The target is a MaoC-like domain-containing protein from a Gammaproteobacteria bacterium: METKVKSIEDVVFGEELPVYLPDTSLKKSAEFASLVGWEGARFSNHEKAKEEGLAGAMMPGILNQAYFSAMIHRWAPNSTLLSIDTIFRAPVIADQEYSMQATVTDIDEDQRIIEIDLIMSNQKKETRVLGTARIGL

The starting design is a 74-residue minibinder: MKAPLLRLEQFIDENGKRRARVRVSLLDLDTGEEEELGEVEGEVFSARDVAKVMALAVEQAVEVYPEAAKMNGE

In silico complex, binder last:
């Protein structure tokens, strides 16, 4: 797949992390919701979610944020996630395909902190979730 | 236009304990102003613990502003 990063000295301003394809299946959505105690049908049943006015069952927003974290960890397994801010501009509907892209936007070698911009998009390249992460490396 | 904003911060406290702090806000995309809806902080040992702290913060936010639950599946 892609080269993993071991230290901040290996990181280049503006580099893109390997594209990440999260598991956005209905099954995964329901499993995560159950893990955190959210038994609502909007995460586990497309038809019930549609009766509530949604386009289908939704991936939990906190799961999408966790996928951003997994993307970063795959690229930099020695990193520590210091913070991540996530803006949920539009719902992520289960059983559809999405991609996550990330770009290094700041490198502070003195503090050993890297800032990364994150985007989750559908197949039409429409933005669903935006994020900014700061990691220690 | 307003969108949910989820902020996760992880740190080591003065006693050496790993902690996560999670804030949920409404972000005004036109002005950049944030209205805080919830905040939860707790000790974490695993990714599962972090997910539960985040879930608690989202639950607090939904109690204050129920419409947020429909905006993006929080």
């Amino acid at each position: 797949m892609e080269t993993k990063v071991k230290s901040i000295e290996d990181v280049v301003f503006g580099e893109e992390l390997p594209v990440y394809l999260p598991d956005t299946s209905l099954k995964k959505s329901a499993e995560f919701a159950s893990l955190v105690g959210w038994e609502g049908a909007r995460f586990s049943n497309h038809e019930k979610a549609k009766e509530e006015g949604l386009a289908g069952a939704m991936m939990p927003g906190i799961l999408n944020q966790a996928y951003f974290s997994a993307m970063i960890h795959r690229w930099a397994p020695n990193s520590t996630l210091l913070s991540i801010d996530t803006i949920f501009r539009a719902p992520v509907i289960a059983d559809q395909e999405y991609s996550m892209q990330a770009t290094v936007t700041d490198i502070d070698e003195d503090q050993r902190i890297i800032e990364i911009d994150l985007i989750m998009s559908n197949q039409k390249k429409e933005t669903r979730v935006l994020g900014t992460a700061r990691i220690g490396l | 236009m307003k969108a949910p904003l989820l902020r996760l911060e992880q740190f080591i406290d003065e006693n050496g304990k790993r902690r996560a702090r999670v804030r949920v806000s409404l972000l005004d995309l036109d002005t950049g102003e944030e209205e805080e809806l919830g905040e939860v902080e707790g000790e974490v040992f695993s990714a599962r613990d972090v997910a539960k702290v985040m879930a608690l913060a989202v639950e607090q936010a939904v109690e204050v502003y129920p419409e947020a639950a429909k905006m993006n599946g929080e």

The site has two main parts. The target strand from Leu81 to Phe88 offers backbone hydrogen bonds to the binder's first strand. Nearby, the target's Phe32, Leu35, Val36, Trp38 and Ile62 form a nonpolar surface facing the binder's first helix, with polar Gln65 and Arg42 also in the site. All structures and effects on binding come from computation, with nothing measured in the laboratory.

Each step edits the running best, initially the starting design, and is compared with it. Edited residues belong to the binder, and the partners they touch belong to the target.

The first step puts glycine in place of Leu6 and arginine in place of Lys52. On the first strand, Leu6 packs against Ile62, Gln65 and Phe88, and its backbone bonds to Gln65 and Thr86. Helical Lys52 only grazes Leu35. The variant ranks far lower. Gly6 keeps just the Thr86 bond, and Arg52 finds no steady partner. Glycine probably leaves a nonpolar hollow empty and loosens the strand.

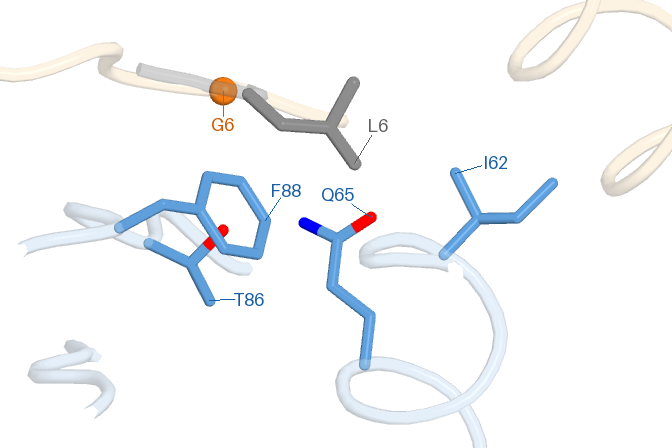
Glycine in place of Leu6 near the target's Ile62, Gln65, Thr86 and Phe88, with the old side chain gray, the new residue orange and the target blue. Each close-up shows one of several predicted models, with close polar atoms joined by dashes; the description keeps to bonds found in a majority of the models.

Next come methionine in place of Leu8, which packs on Ile84 and pairs with its backbone, and glycine in place of Ala51, a helix residue brushing Phe32, Val36 and Ile62. The pair is predicted to be deleterious. Met8 adds contact with Leu81, but Gly51 has no steady contact, and the binder's Leu6 and Ala55 lose Ile62 and Val36, respectively. Glycine may unsettle the helix.

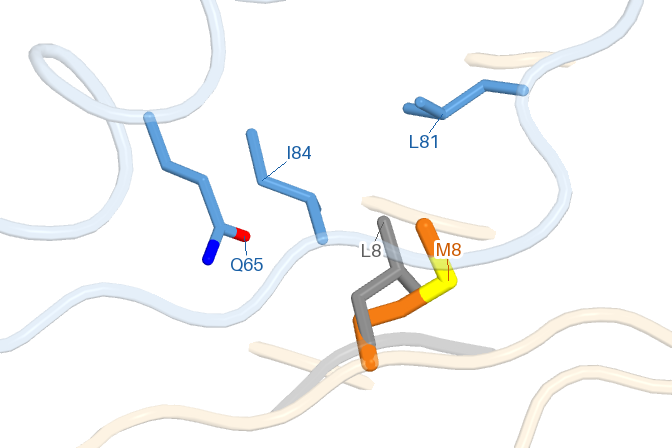
Methionine in place of Leu8, with the target's Gln65, Leu81 and Ile84.

On the first helix, tyrosine goes in place of Arg48, which lies against Leu35, and glutamate in place of Ala55, which rests on Val36 and Trp38. This design scores far below the running best. Tyr48 makes no lasting contact, Glu55 retains only Trp38, and the binder's Glu59 loses its hydrogen bond to Trp38. Pressing a carboxylate against a nonpolar patch is a likely cost.

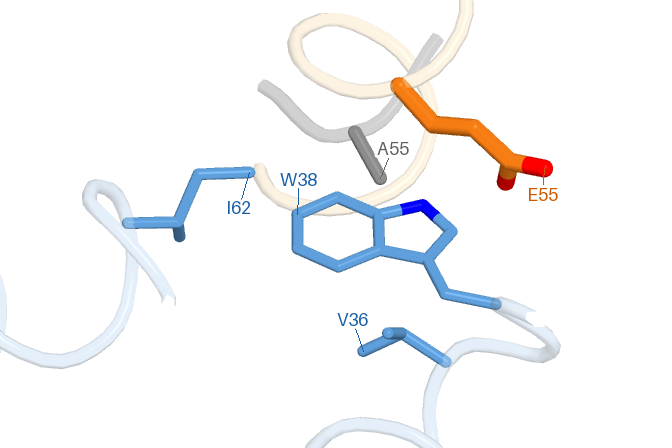
Glutamate in place of Ala55, with the target's Val36, Trp38 and Ile62.

The following step tries tyrosine in place of Met54, a helix residue packed on Ile62, and leucine in place of Met71, a loop residue skimming Pro91. The edits are expected to hurt greatly. Leu71 merely brushes Phe88. Tyr54 touches Trp38 as well as Ile62, and Glu59 loses its bond to Trp38, so the ring may crowd this surface.

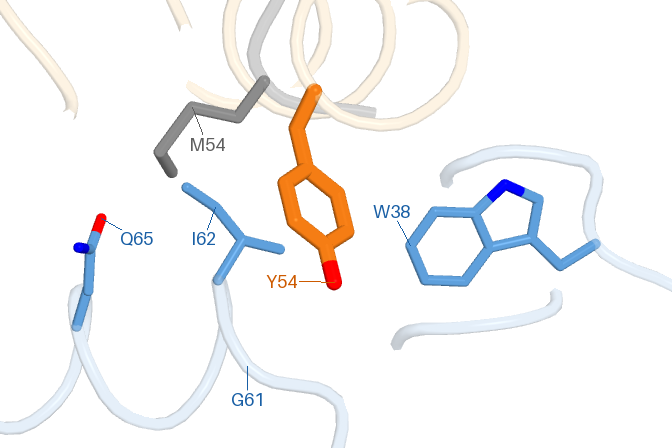
Tyrosine in place of Met54, with the target's Trp38, Gly61, Ile62 and Gln65.

Another step puts lysine in place of Met54, against Ile62, and lysine in place of Ala69, which faintly touches Arg42 from the second helix. The design ranks higher and becomes the running best, carrying both edits forward. Lys54 keeps Ile62 and adds a hydrogen bond to Gln65, while Lys69 packs on Arg42. Lysine plausibly suits position 54 by offering both a hydrocarbon stem and a polar tip, though either edit could contribute.

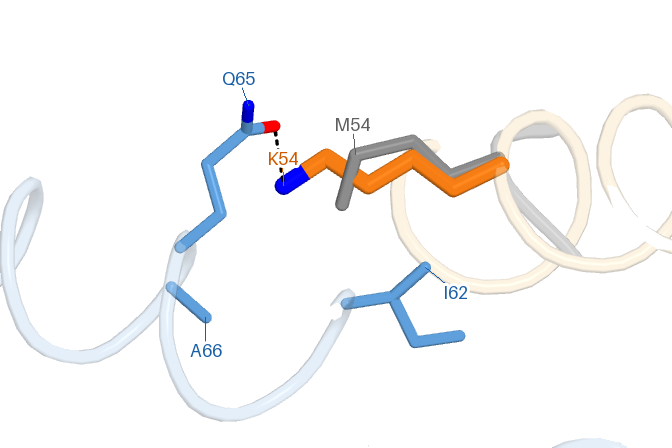
Lysine in place of Met54, with the target's Ile62, Gln65 and Ala66.

Proline then goes in place of Leu5, which grazes the target strand from Asp85 to Ile87, and glycine in place of Leu29, a loop residue lightly touching Ile87 and Arg89. The predicted effect is strongly deleterious. Pro5 only skims Phe88 and Gly29 has no steady partner. The binder's Pro4 loses its hold on Phe88, and Leu6 leaves Ile62. Proline, with no amide hydrogen and a constrained backbone, probably distorts the strand here.

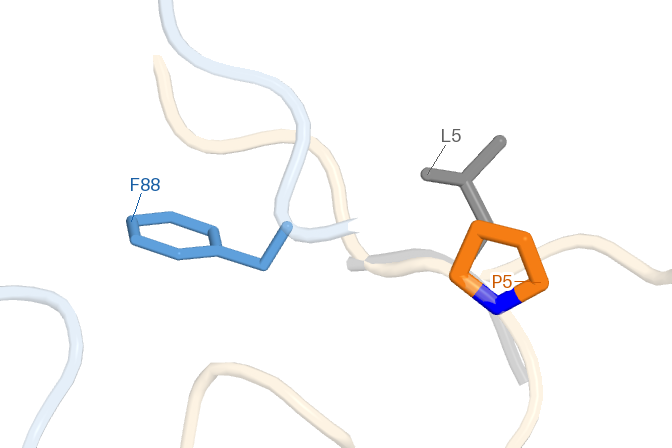
Proline in place of Leu5 near the target's Phe88, with the old binder overlaid on the new pose.

The next pair is valine in place of Pro4, which packs on Phe88 and bonds to its backbone, and phenylalanine in place of Glu74, the terminal residue, in faint contact with Arg42. It scores above the running best, and both edits are kept. Val4 preserves proline's contacts and the Phe74 backbone bonds to Arg42, although the binder's Asn72 loses a hydrogen bond to Phe88. The chain's end may be better seated, but the contacts do not say which edit matters.

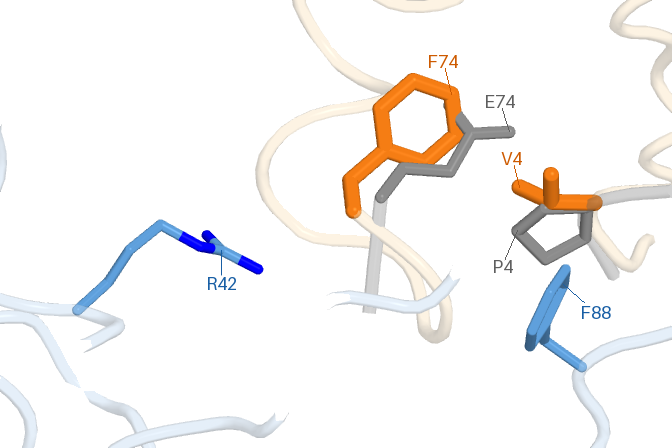
Valine in place of Pro4 and phenylalanine in place of Glu74, with the target's Arg42 and Phe88.

Back on the first helix, phenylalanine goes in place of Arg48, beside Leu35, and tyrosine in place of Lys54, the partner of Ile62 and Gln65. The result ranks much lower. Phe48 keeps Leu35, but Tyr54 gives up the Gln65 bond and again meets Trp38, while Glu59 again loses its bond there. The recurrence suggests that the ring at 54 disturbs how the helix sits.

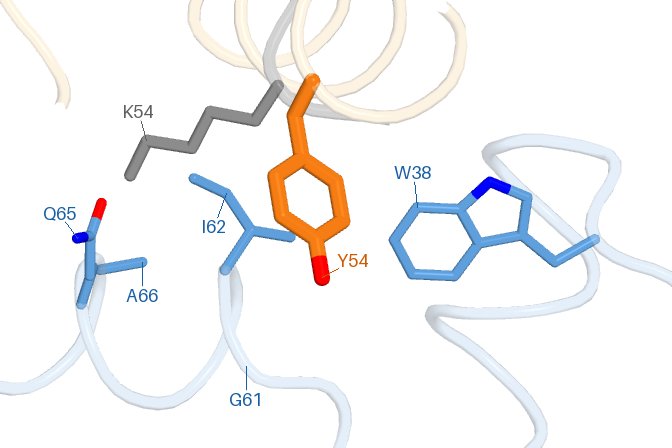
Tyrosine in place of Lys54, with the target's Trp38, Gly61, Ile62, Gln65 and Ala66.

Isoleucine in place of Arg48, which packs on Leu35, comes with aspartate in place of Glu59, which hydrogen-bonds to Trp38. Together they are predicted to be neutral, and neither is kept. Both contacts survive, suggesting that position 48 needs no charge and that a shorter acid still reaches the tryptophan.

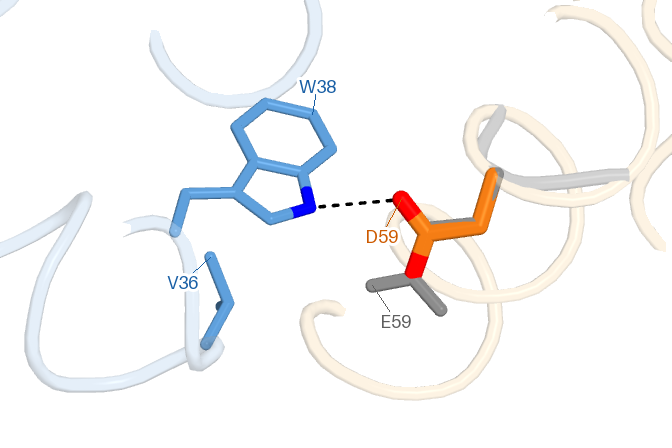
Aspartate in place of Glu59, with the target's Val36 and Trp38.

Now glutamine goes in place of Arg7, which packs on Asp85 and forms a salt bridge with it, and tyrosine in place of Leu27, which meets Ile87 from the second strand. The design ranks about level, leaving the running best unchanged. Both new residues pack on the same partners. The salt bridge is gone, so it appears dispensable, unless tyrosine compensates.

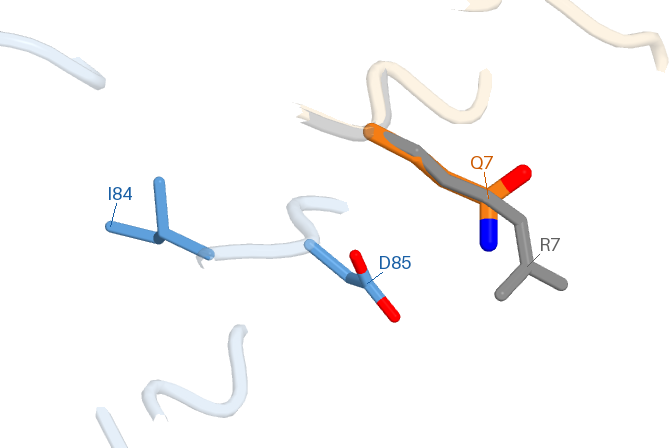
Glutamine in place of Arg7, with the target's Ile84 and Asp85.

Asparagine is then tried in place of Leu6, amid Ile62, Gln65 and Phe88, and in place of Leu29, now resting on Arg89. These edits are expected to hurt. The binder adopts a different pose, in which Asn6 pairs with Phe88 instead of Thr86 and Asn29 has no steady contact. A small polar side chain probably cannot anchor the strand as Leu6 does.

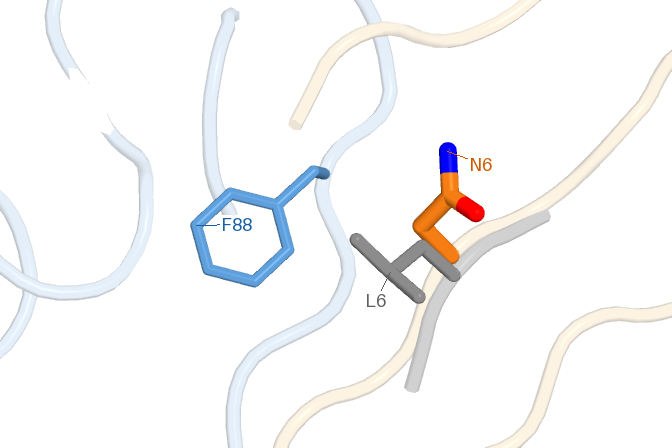
Asparagine in place of Leu6 near the target's Phe88, with the old binder overlaid on the new pose.

A further step puts tyrosine in place of Leu8, against Ile84, and valine in place of Ala51, now packed on Phe32. The variant scores about even and is set aside. Tyr8 keeps Ile84 and reaches Leu81, and Val51 keeps Phe32. The binder's Arg48 leaves Leu35, and Lys69 loses a backbone bond to Arg42. Position 8 seems to have room for bulk, with no net reward here.

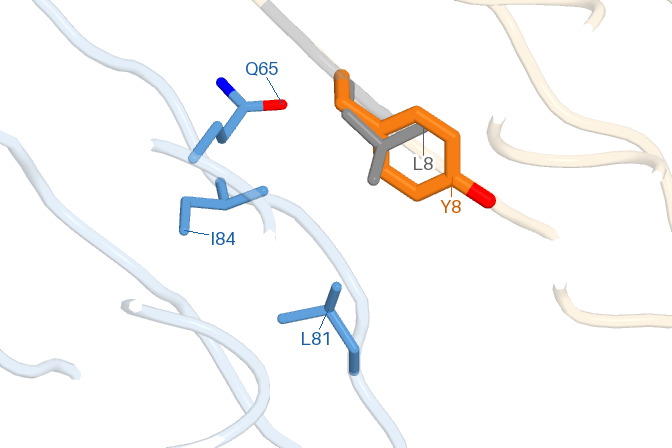
Tyrosine in place of Leu8, with the target's Gln65, Leu81 and Ile84.

Valine next goes in place of both Ala51, on Phe32, and Ala55, on Val36 and Trp38. The predicted effect is neutral, so the alanines stay. Val55 keeps both partners, Val51 only brushes Val36, and Arg48 again leaves Leu35. This helix face apparently tolerates modest nonpolar growth.

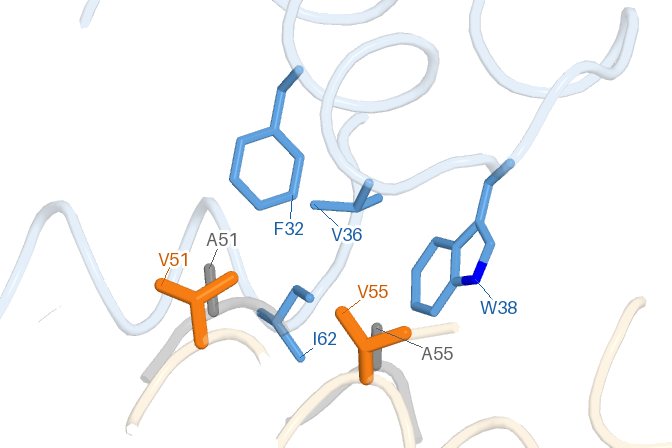
Valine in place of Ala55 and Ala51, with the target's Phe32, Val36, Trp38 and Ile62.

In the binder's tail, valine goes in place of Asn72, which packs on Phe88, Ala90 and Pro91 and bonds to the Arg89 backbone, and tyrosine in place of Gly73, which shares a backbone bond with Gly61. The design ranks far lower. In an altered pose, the Val72 backbone bonds to Arg42, and Tyr73 lies against the target's Leu54, Met58 and Pro91. The original fit likely depends on asparagine's amide, glycine's small size and flexibility, or both.

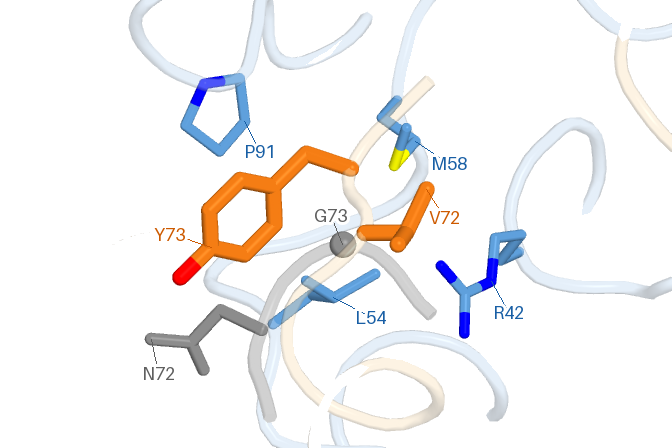
Tyrosine in place of Gly73 and valine in place of Asn72, with the target's Arg42, Leu54, Met58 and Pro91 and the old binder overlaid on the new pose.

Proline returns in place of Val4, the partner of Phe88, alongside asparagine in place of Arg7, salt-bridged to Asp85. The ranking is essentially unchanged, and the running best stands. Pro4 keeps valine's contacts, and Asn7 hydrogen-bonds to Asp85. The charge again seems optional. The earlier gain may owe more to Phe74 than to Val4, though no variant isolates it.

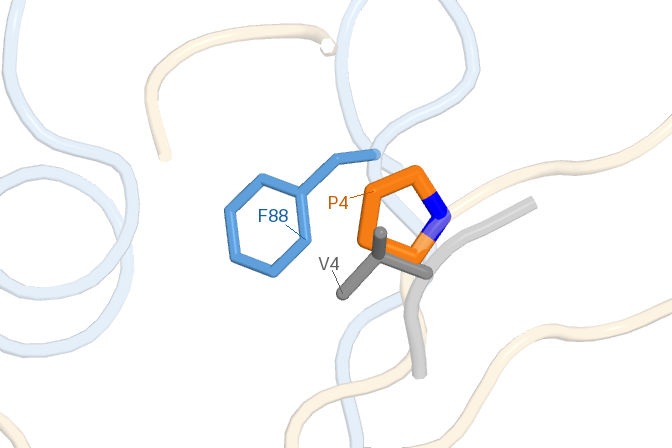
Proline in place of Val4, with the target's Phe88.

Glutamine in place of Leu6, which packs on Ile62, Gln65 and Phe88, is paired with alanine in place of Lys69, whose backbone bonds to Arg42. This variant scores far below the running best. Ala69 scarcely reaches Arg42, and the strand slips: Gln6 takes over Phe88 from Val4, while Leu8 moves to Ile62 and loses its backbone pairing with Ile84. Leu8 seems to fill the vacated spot, suggesting that this spot selects a nonpolar side chain and sets the strand's register.

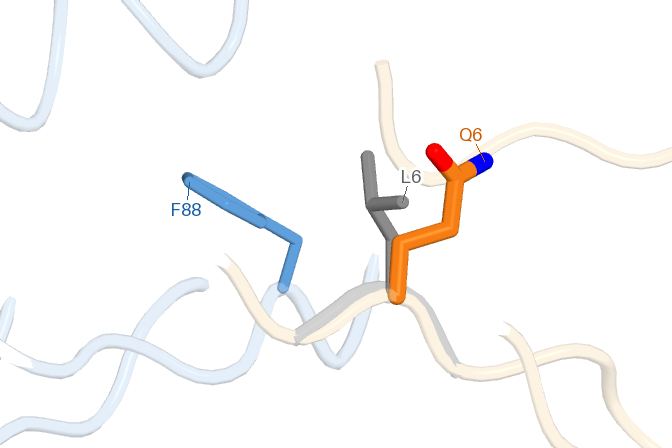
Glutamine in place of Leu6 near the target's Phe88, with the old binder overlaid on the new pose.

The best design overall carries Val4, Lys54, Lys69 and Phe74. It ranks far higher than the start, and its interface is predicted with confidence: MKAVLLRLEQFIDENGKRRARVRVSLLDLDTGEEEELGEVEGEVFSARDVAKVKALAVEQAVEVYPEAKKMNGF

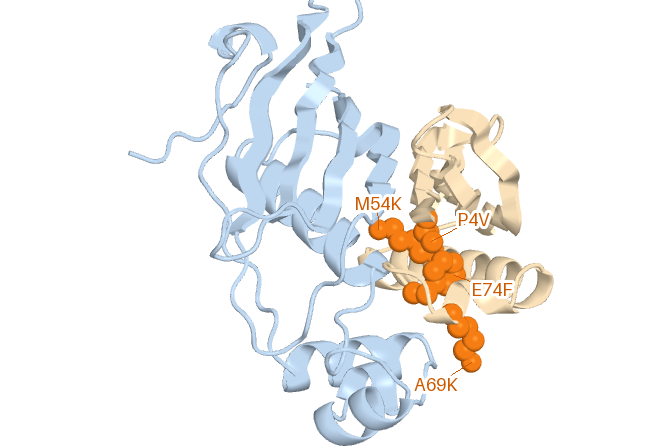
The final complex, with the target pale blue, the binder pale orange and the side chains that differ from the start as orange spheres.

The predictions favor a binder strand paired with the target's Leu82, Ile84, Thr86 and Phe88, anchored by leucine at position 6 against Ile62, Gln65 and Phe88. Binder position 4 accepts valine or proline, 7 a charged or neutral polar partner for Asp85, and 8 leucine or tyrosine. On the helix, they favor small nonpolar residues at 51 and 55, lysine at 54 spanning the target's Ile62 and Gln65, and an acid at 59 for Trp38. In the tail, they favor keeping Asn72 and Gly73, with Lys69 and Phe74 near the target's Arg42. Since the edits came in pairs, the cautions are inferences: avoid glycine or polar residues at binder position 6, proline at 5, glycine at 51, tyrosine at 54, glutamate at 55 and added bulk at 73.